Designing a minibinder against DnaA

The target was DnaA from Caulobacteraceae, the protein that initiates chromosomal replication. Its site spanned an N-terminal strand of loop, the glycine-rich phosphate-binding loop, and helices bearing both hydrophobic and charged side chains.

Target sequence: MSTQFRLPFTAAPTHAREDFAVSPSNADAVARVDGWPAWPEGRLALVGPAGCGKTHLARAWARAHDAVVVDALAPEAPDLATLRGRAVLVEDVDQRPSGAAGGGGGAALSDEALFHILNMAGVDGGTVLLTGRTAPVGWACAVPDLRSRLNALCVAAIAPPDDVVLEAVLRRAFEQRLLKPDPDLYPYLLARLPRSAAEAIAAADLLDEAADQRRRELNKALAREVLGDFEGDEEPG

Starting binder, 79 residues in three helices: MNPEQRPIYRLVRRLADQTGEKLGPRQRERFEEKLRELEAVAAQLDEDNAEEKFDAFKAEVRAEFERLLAELEAEEAAQ

Here is the predicted structure of the unmutated complex.
């Protein structure tokens, strides 16, 4: 038996619901998730691009309702009896390898295991929240009954972070680094950064290091020097 | 956006450079292969406000490059 290599993330982050910034980019999805437990057939898919906040929202939901968390990228399926009547979270369903050998024994949760987990939705009031980056109709699966279940899922979609979400992420990132940037930095970054929380945090980390190394204040001028290479080279439009 | 301009990509490259600044050209090619692998993983990072998870990610990136550097040094010593 071999252990599948993954880039391990060992930190146990806090996913408090009140820390999730609600905005037009995610408000419909938030409302659909908050409609628990009245989801159609007890099932809901939460989808959105990398860095959109879907993991934060899903894990906040799971914590609030004491959900069983199932790792779609691990081969061990839960005992279905333990899921009866429970809220269940299955994350990153679309990242399972396509064409996995039927029935199991692979490196990720099998199509058959997922099918049975979905069927626990509605049993004694059980519910299942699935997450992925793309819509369930595009998720690979080899089992026709699972394909039918996935195609029938109600979908809550999060758009890429808007300015409200991204500014909140930036403010928290700078605050956690004990930085107080000039206010003119925020409009500059919001106009330039990719629409992703991870990219915003990476930008804050780069700026923190640059400000320290150059003994400079964290402002628009520094950001232009450090980050402008990816946008400032072209102005013609 | 050009992937090489993305902050997350530049961060991974900075961490790699801090680890592997002494490498020769052939060793650097293998280093660049590992770099691209980790950049692809980083590009799929899906956490919003998890600074501790981000710190863990950085630590693992450094550890992967340190392991590769040790492997390359052992291979060169065996030649």
């Amino acid at each position: 038996m071999s252990t599948q290599f993954r880039l391990p993330f060992t930190a146990a982050p806090t996913h408090a619901r009140e820390d999730f910034a609600v905005s037009p980019s995610n408000a419909d999805a938030v409302a659909r998730v908050d409609g628990w437990p009245a989801w159609p057939e007890g099932r809901l898919a939460l989808v959105g691009p990398a860095g959109c906040g879907k993991t934060h929202l899903a894990r906040a939901w799971a914590r609030a309702h004491d959900a069983v968390v199932v790792d779609a990228l691990a081969p061990e399926a839960p005992d279905l009896a333990t899921l009866r009547g429970r809220a269940v979270l299955v994350e990153d369903v679309d990242q399972r390898p396509s064409g996995a050998a039927g029935g199991g024994g692979g490196a990720a949760l099998s199509d058959e295991a997922l099918f049975h987990i979905l069927n626990m939705a509605g049993v004694d009031g059980g519910t299942v929240l699935l997450t992925g980056r793309t819509a369930p109709v595009g998720w690979a699966c080899a089992v026709p009954d699972l394909r039918s279940r996935l195609n029938a899922l109600c979908v809550a979609a999060i758009a890429p972070p808007d300015d409200v979400v991204l500014e909140a992420v930036l403010r928290r990132a700078f605050e956690q680094r004990l930085l107080k940037p000039d206010p003119d930095l925020y409009p500059y970054l919001l106009a330039r950064l990719p629409r992703s929380a991870a990219e915003a945090i990476a930008a804050a980390d780069l700026l923190d290091e640059a400000a320290d190394q150059r003994r400079r204040e964290l402002n628009k001028a520094l950001a232009r020097e450090v980050l402008g290479d990816f946008e400032g080279d072209e102005e013609p439009g | 956006m050009n992937p090489e301009q993305r902050p997350i990509y530049r961060l991974v490259r900075r961490l790699a450079d801090q680890t592997g600044e002494k490498l020769g050209p052939r060793q650097r090619e293998r280093f660049e292969e590992k770099l691209r692998e980790l950049e692809a993983v980083a590009a799929q990072l899906d956490e919003d406000n998890a600074e501790e998870k981000f710190d863990a990610f950085k630590a693992e990136v450094r550890a992967e490059f340190e392991r590769l550097l040790a492997e390359l040094e052992a291979e060169e010593a065996a030649q």

All structures and binding effects here were computed, so experiments might show otherwise.

1. The first candidate was D46N+A56G. Binder Asp46, in the loop after helix 2, had hydrogen-bonded to the backbone of target Gly51; Ala56 in helix 3 had no steady contact. Predicted binding worsened sharply, and no reliable pose emerged. Losing the charge or loosening the helix with glycine could have been responsible.

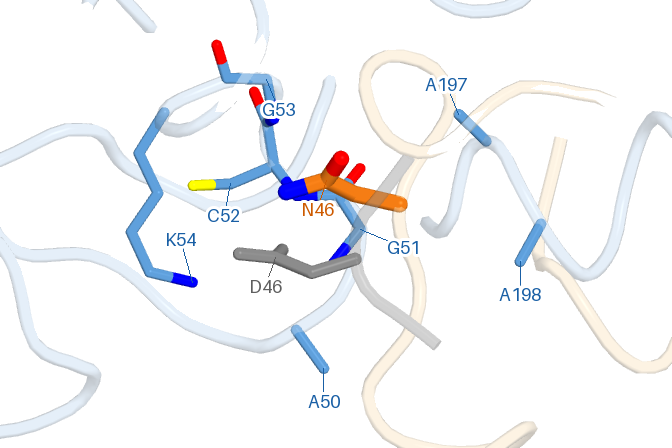
D46N overlaid on the earlier pose near target Gly51 and Lys54, with the old side chain gray, the new one orange and target residues blue. Each close-up shows one of several predicted models, with close polar atoms joined by dashes; the description keeps to bonds found in a majority of the models.

2. P7V+D46I replaced that aspartate along with binder Pro7, which nestled from helix 1 among target Leu193, Pro194, Glu199, Ala202 and Ala203. Computed affinity was far below the starting design's. The pose was uncertain, but valine may have fitted the niche poorly, and isoleucine's side chain cannot hydrogen-bond.

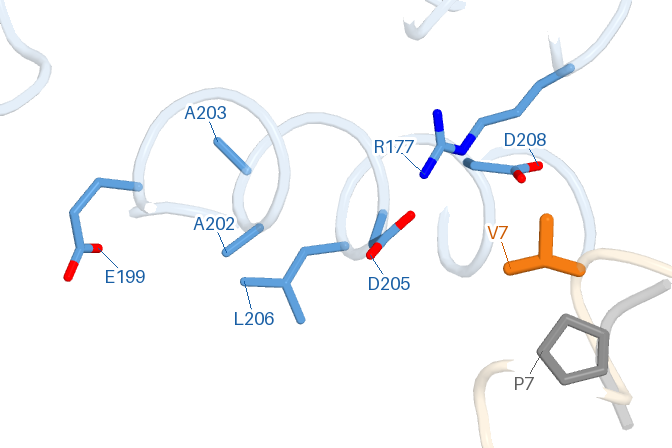
P7V with target Glu199, Ala202, Ala203 and Leu206.

3. M1N+K53T+F54R altered binder Met1, which lay against target Pro194 and Phe230, and two helix 3 residues: Lys53, against target Phe9 and Pro13, and Phe54, against Ile201, Ala202 and Asp205. The predicted verdict was strongly unfavorable. With no dependable complex, arginine replacing a packed aromatic ring was only one suspect.

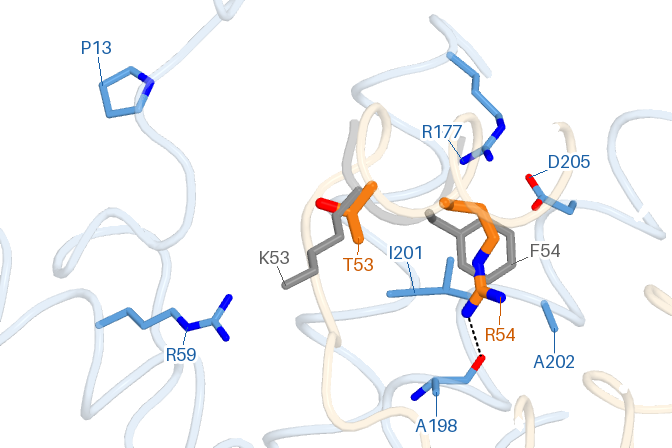
F54R and K53T with target Pro13, Ile201, Ala202 and Asp205.

4. In R10E+L38V+L45Q, binder Arg10 had grazed target Leu206, Val226, Leu227 and Phe230, Leu45 had brushed Gly51 and Ala198, and Leu38 had no steady partner. This binder was modelled to bind much less readily and could not be placed reliably. Such light contacts did not explain the loss.

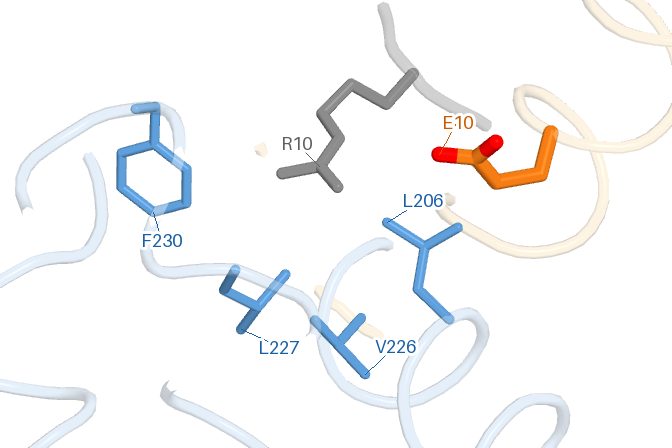
R10E overlaid on the earlier pose near target Leu206, Val226, Leu227 and Phe230.

5. L11R+K58S changed binder Leu11, resting on target Leu206, and binder Lys58, salt-bridged to target Asp205. So changed, the binder was expected to bind far less strongly. No trustworthy pose resulted; giving up a hydrophobic contact and an ion pair together was the plausible cost.

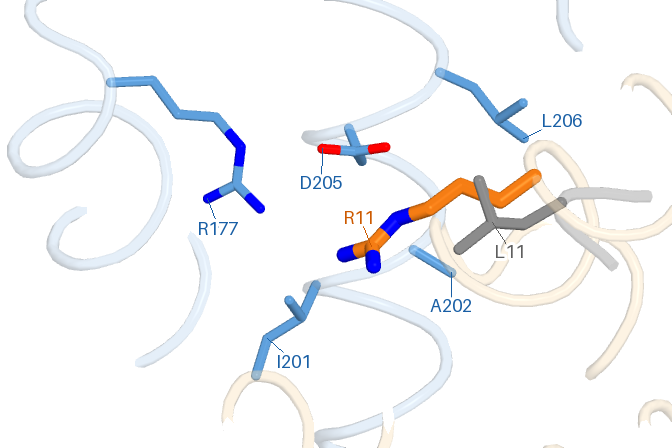
L11R overlaid on the earlier pose near target Ala202, Asp205 and Leu206.

6. T19A+D55E involved binder Thr19 in helix 1 and Asp55 in helix 3, neither in steady contact with the target. In the prediction it looked like a step backward. Its placement was uncertain, and the contacts offered no explanation.

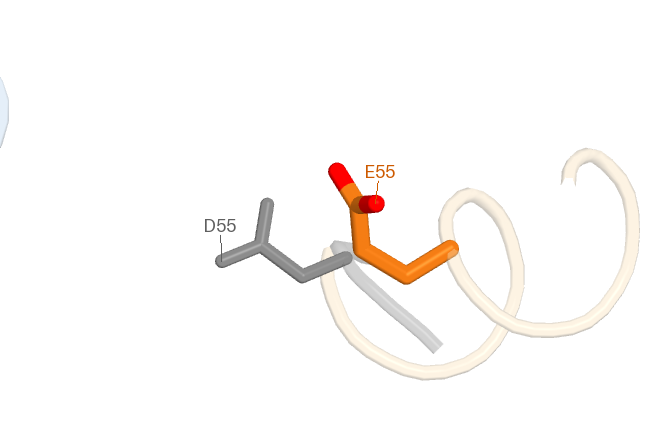
D55E overlaid on the earlier pose, with no target residue near enough to draw.

7. In Q18R+Q44Y+D46V, binder Gln18 had skimmed target Glu209, Gln44 had leaned on target Arg133 and hydrogen-bonded to it through its own backbone, and Asp46 had engaged target Gly51. Modelled binding worsened, with no clear pose. The missing carboxylate was again a possible cause, though not an isolated one.

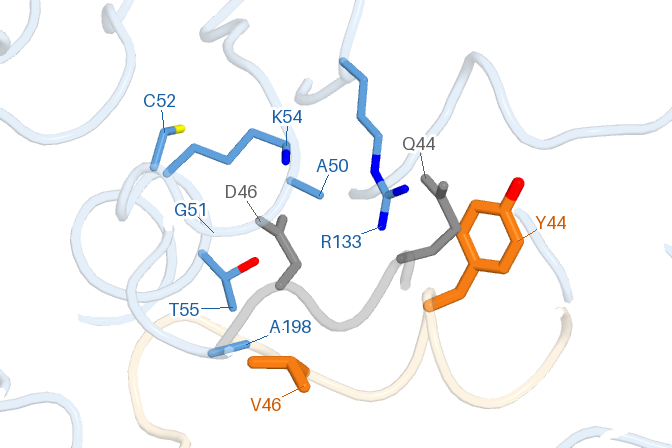
D46V and Q44Y overlaid on the earlier pose near target Gly51, Lys54 and Arg133.

8. I8V+E51K+E64K shortened binder Ile8, which lay on target Glu199 and Ala202, and reversed two helix 3 charges. Glu51 had touched target Gln176 and paired with Arg177; Glu64 had touched target Phe5. Predicted affinity was much lower, and the pose unresolved. Repulsion between the new Lys51 and Arg177 may have contributed.

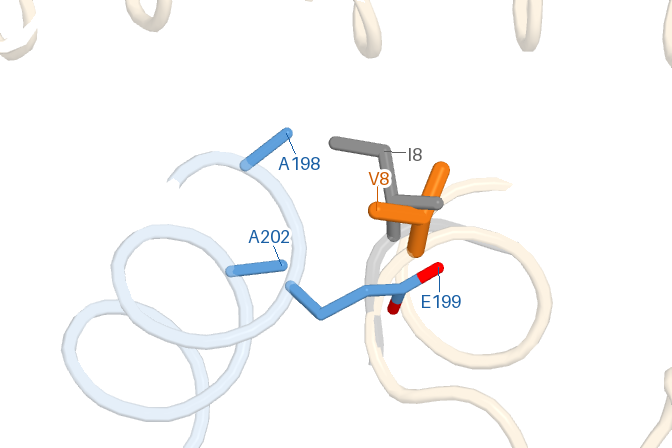
I8V with target Ala198, Glu199 and Ala202.

9. I8E+E52K changed the same isoleucine and binder Glu52, which lacked a steady partner. The computed verdict was unfavorable. No firm pose was obtained, but a carboxylate beside target Glu199 probably made a poor substitute for hydrophobic packing.

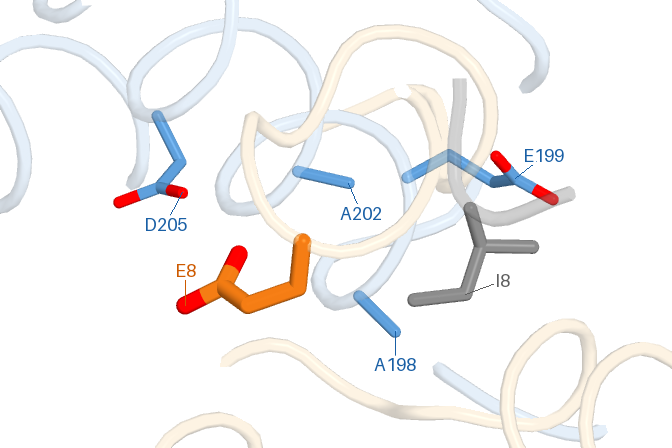
I8E overlaid on the earlier pose near target Glu199, Ala202 and Asp205.

10. In A42V+D48L+E52Q, only binder Asp48, in the loop, had steadily touched the target, at His56. The binder was now predicted to bind more readily, and it replaced the start as the best design so far. Leu48 settled against target Phe20, Gly53, Val165 and Val169, Gln52 grazed target Thr14, and Val42 made no steady contact. Binder Glu47 and Asn49 gained target His15 and His56 respectively, while binder Gln5 loosened from Phe230. Leucine reaching a hydrophobic patch was the likeliest benefit, although the changes were not tested separately.

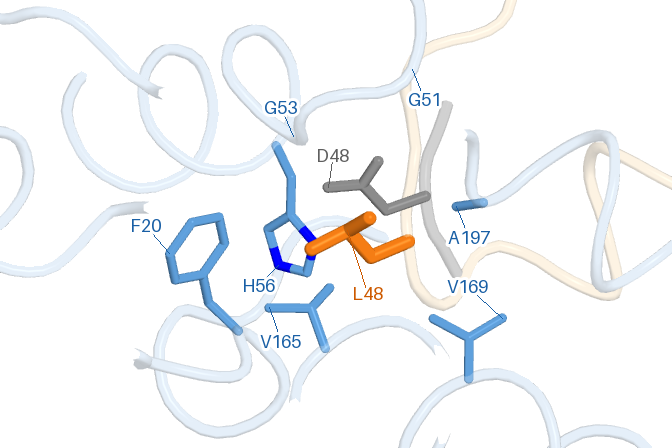
D48L with target Phe20, Gly53, His56, Val165 and Val169.

11. R14A+E47R+K58Y was made on that new background. Binder Arg14, Glu47 and Lys58 had formed salt bridges with target Glu209, Arg59 and Asp205 respectively. The candidate was expected to bind much less strongly. It had no reliable pose, perhaps because those charge pairs were gone.

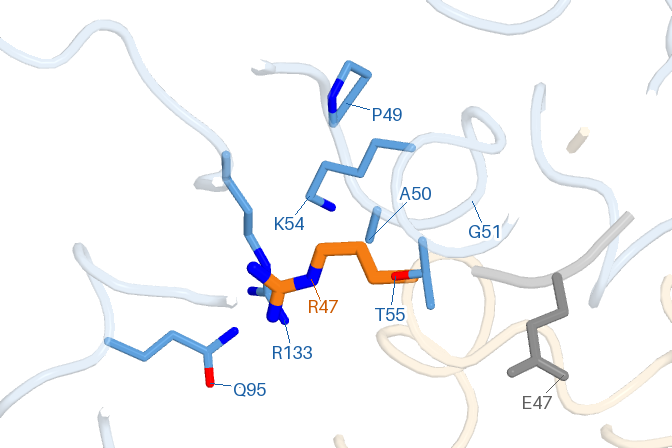
E47R overlaid on the earlier pose near target Lys54, Thr55, Gln95 and Arg133.

12. Q5M+P7R changed binder Gln5, lightly touching target Asp229 and Phe230, and Pro7, still in its niche. The modelled result looked like a large step backward, without a dependable pose. As with valine earlier, the niche may have preferred proline's compact ring.

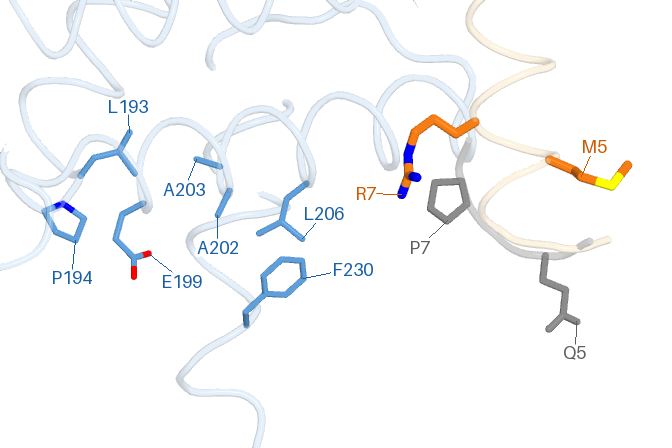
P7R and Q5M with target Leu193, Pro194, Ala203 and Phe230.

13. V12I+E60A changed binder Val12 in helix 1, which had no steady contact, and Glu60 in helix 3, which rested on target Pro8. Predicted binding improved greatly, making this the best design so far. Ala60 still met Pro8, and Ile12 remained without a steady partner. Elsewhere, binder Ile8 gained packing with target Ala198, Gln44 a hydrogen bond to target Arg133, and Asp46 packing with target Lys54. Binder Leu11 left target Ala202, and Glu51 lost its bridge to target Arg177. Better core packing or alanine's helix preference might have adjusted the fit, but neither change could be credited alone.

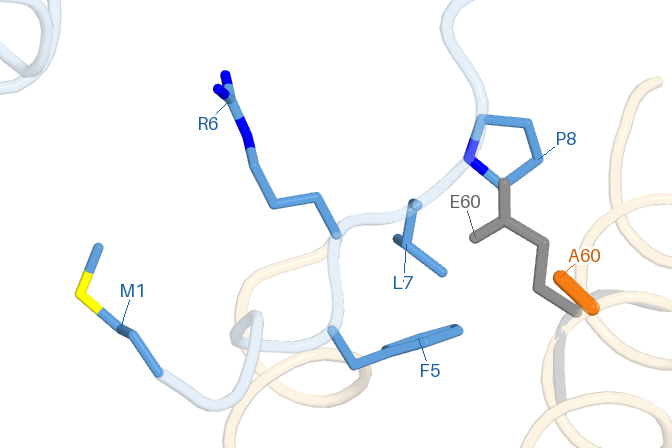
E60A with target Phe5, Leu7 and Pro8.

14. Built on that design, Q5V+R14N replaced binder Gln5, lying against target Phe230, and Arg14, paired with target Glu209. Computed affinity was far lower, and placement uncertain. As in candidate 11, losing the Arg14 salt bridge was a reasonable suspect.

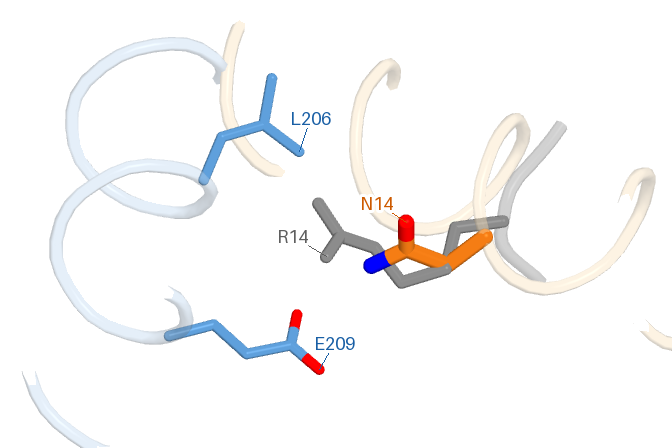
R14N overlaid on the earlier pose near target Leu206 and Glu209.

15. In D46T+E51Y+K58F, binder Asp46 had by now been hydrogen-bonding to the target backbone from Gly51 through Thr55 and pairing with Lys54. Binder Glu51 had touched target Arg172, Ala173 and Gln176, and Lys58 had bridged to target Asp205. The predicted verdict was heavily unfavorable, with no clear pose. Threonine probably could not replace a carboxylate in a loop suited to phosphate, though the aromatic changes may also have hurt.

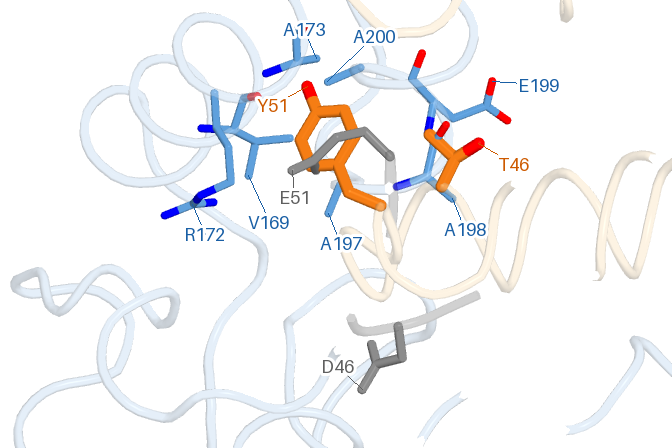
D46T and E51Y overlaid on the earlier pose near target Arg172, Ala173 and Ala198.

The best design overall was candidate 13, carrying V12I+A42V+D48L+E52Q+E60A and predicted to bind far better than the start.

Final sequence: MNPEQRPIYRLIRRLADQTGEKLGPRQRERFEEKLRELEAVVAQLDELNAEQKFDAFKAAVRAEFERLLAELEAEEAAQ

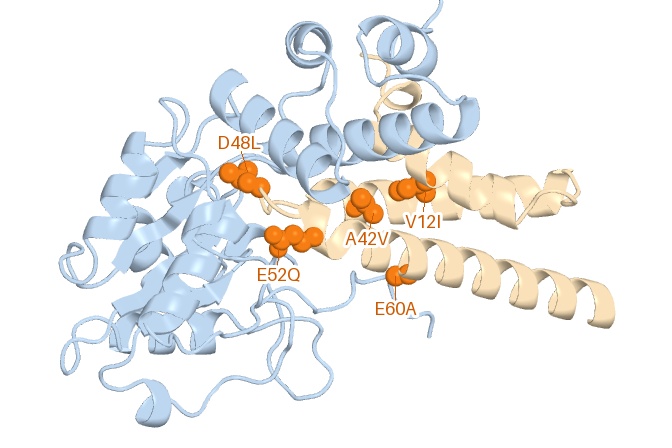
The final complex, with the target pale blue, the binder pale orange and side chains differing from the start as orange spheres.

The predictions favored a binder loop offering aspartate at 46 to the target's phosphate-binding loop and leucine at 48 to the patch around target Phe20 and Val169. Along the target helix bearing Ala202, they favored compact Pro7 and hydrophobic Ile8, Leu11 and Phe54 on the binder, flanked by positive Arg14 and Lys58 facing target Glu209 and Asp205. Binder Ile12 and Ala60 were favored as a pair.

They argued against neutralizing Asp46, putting charges in the hydrophobic positions, removing those flanking salt bridges, or making binder positions 47 and 51 positive. Because every candidate combined changes, each single-position preference remained an inference.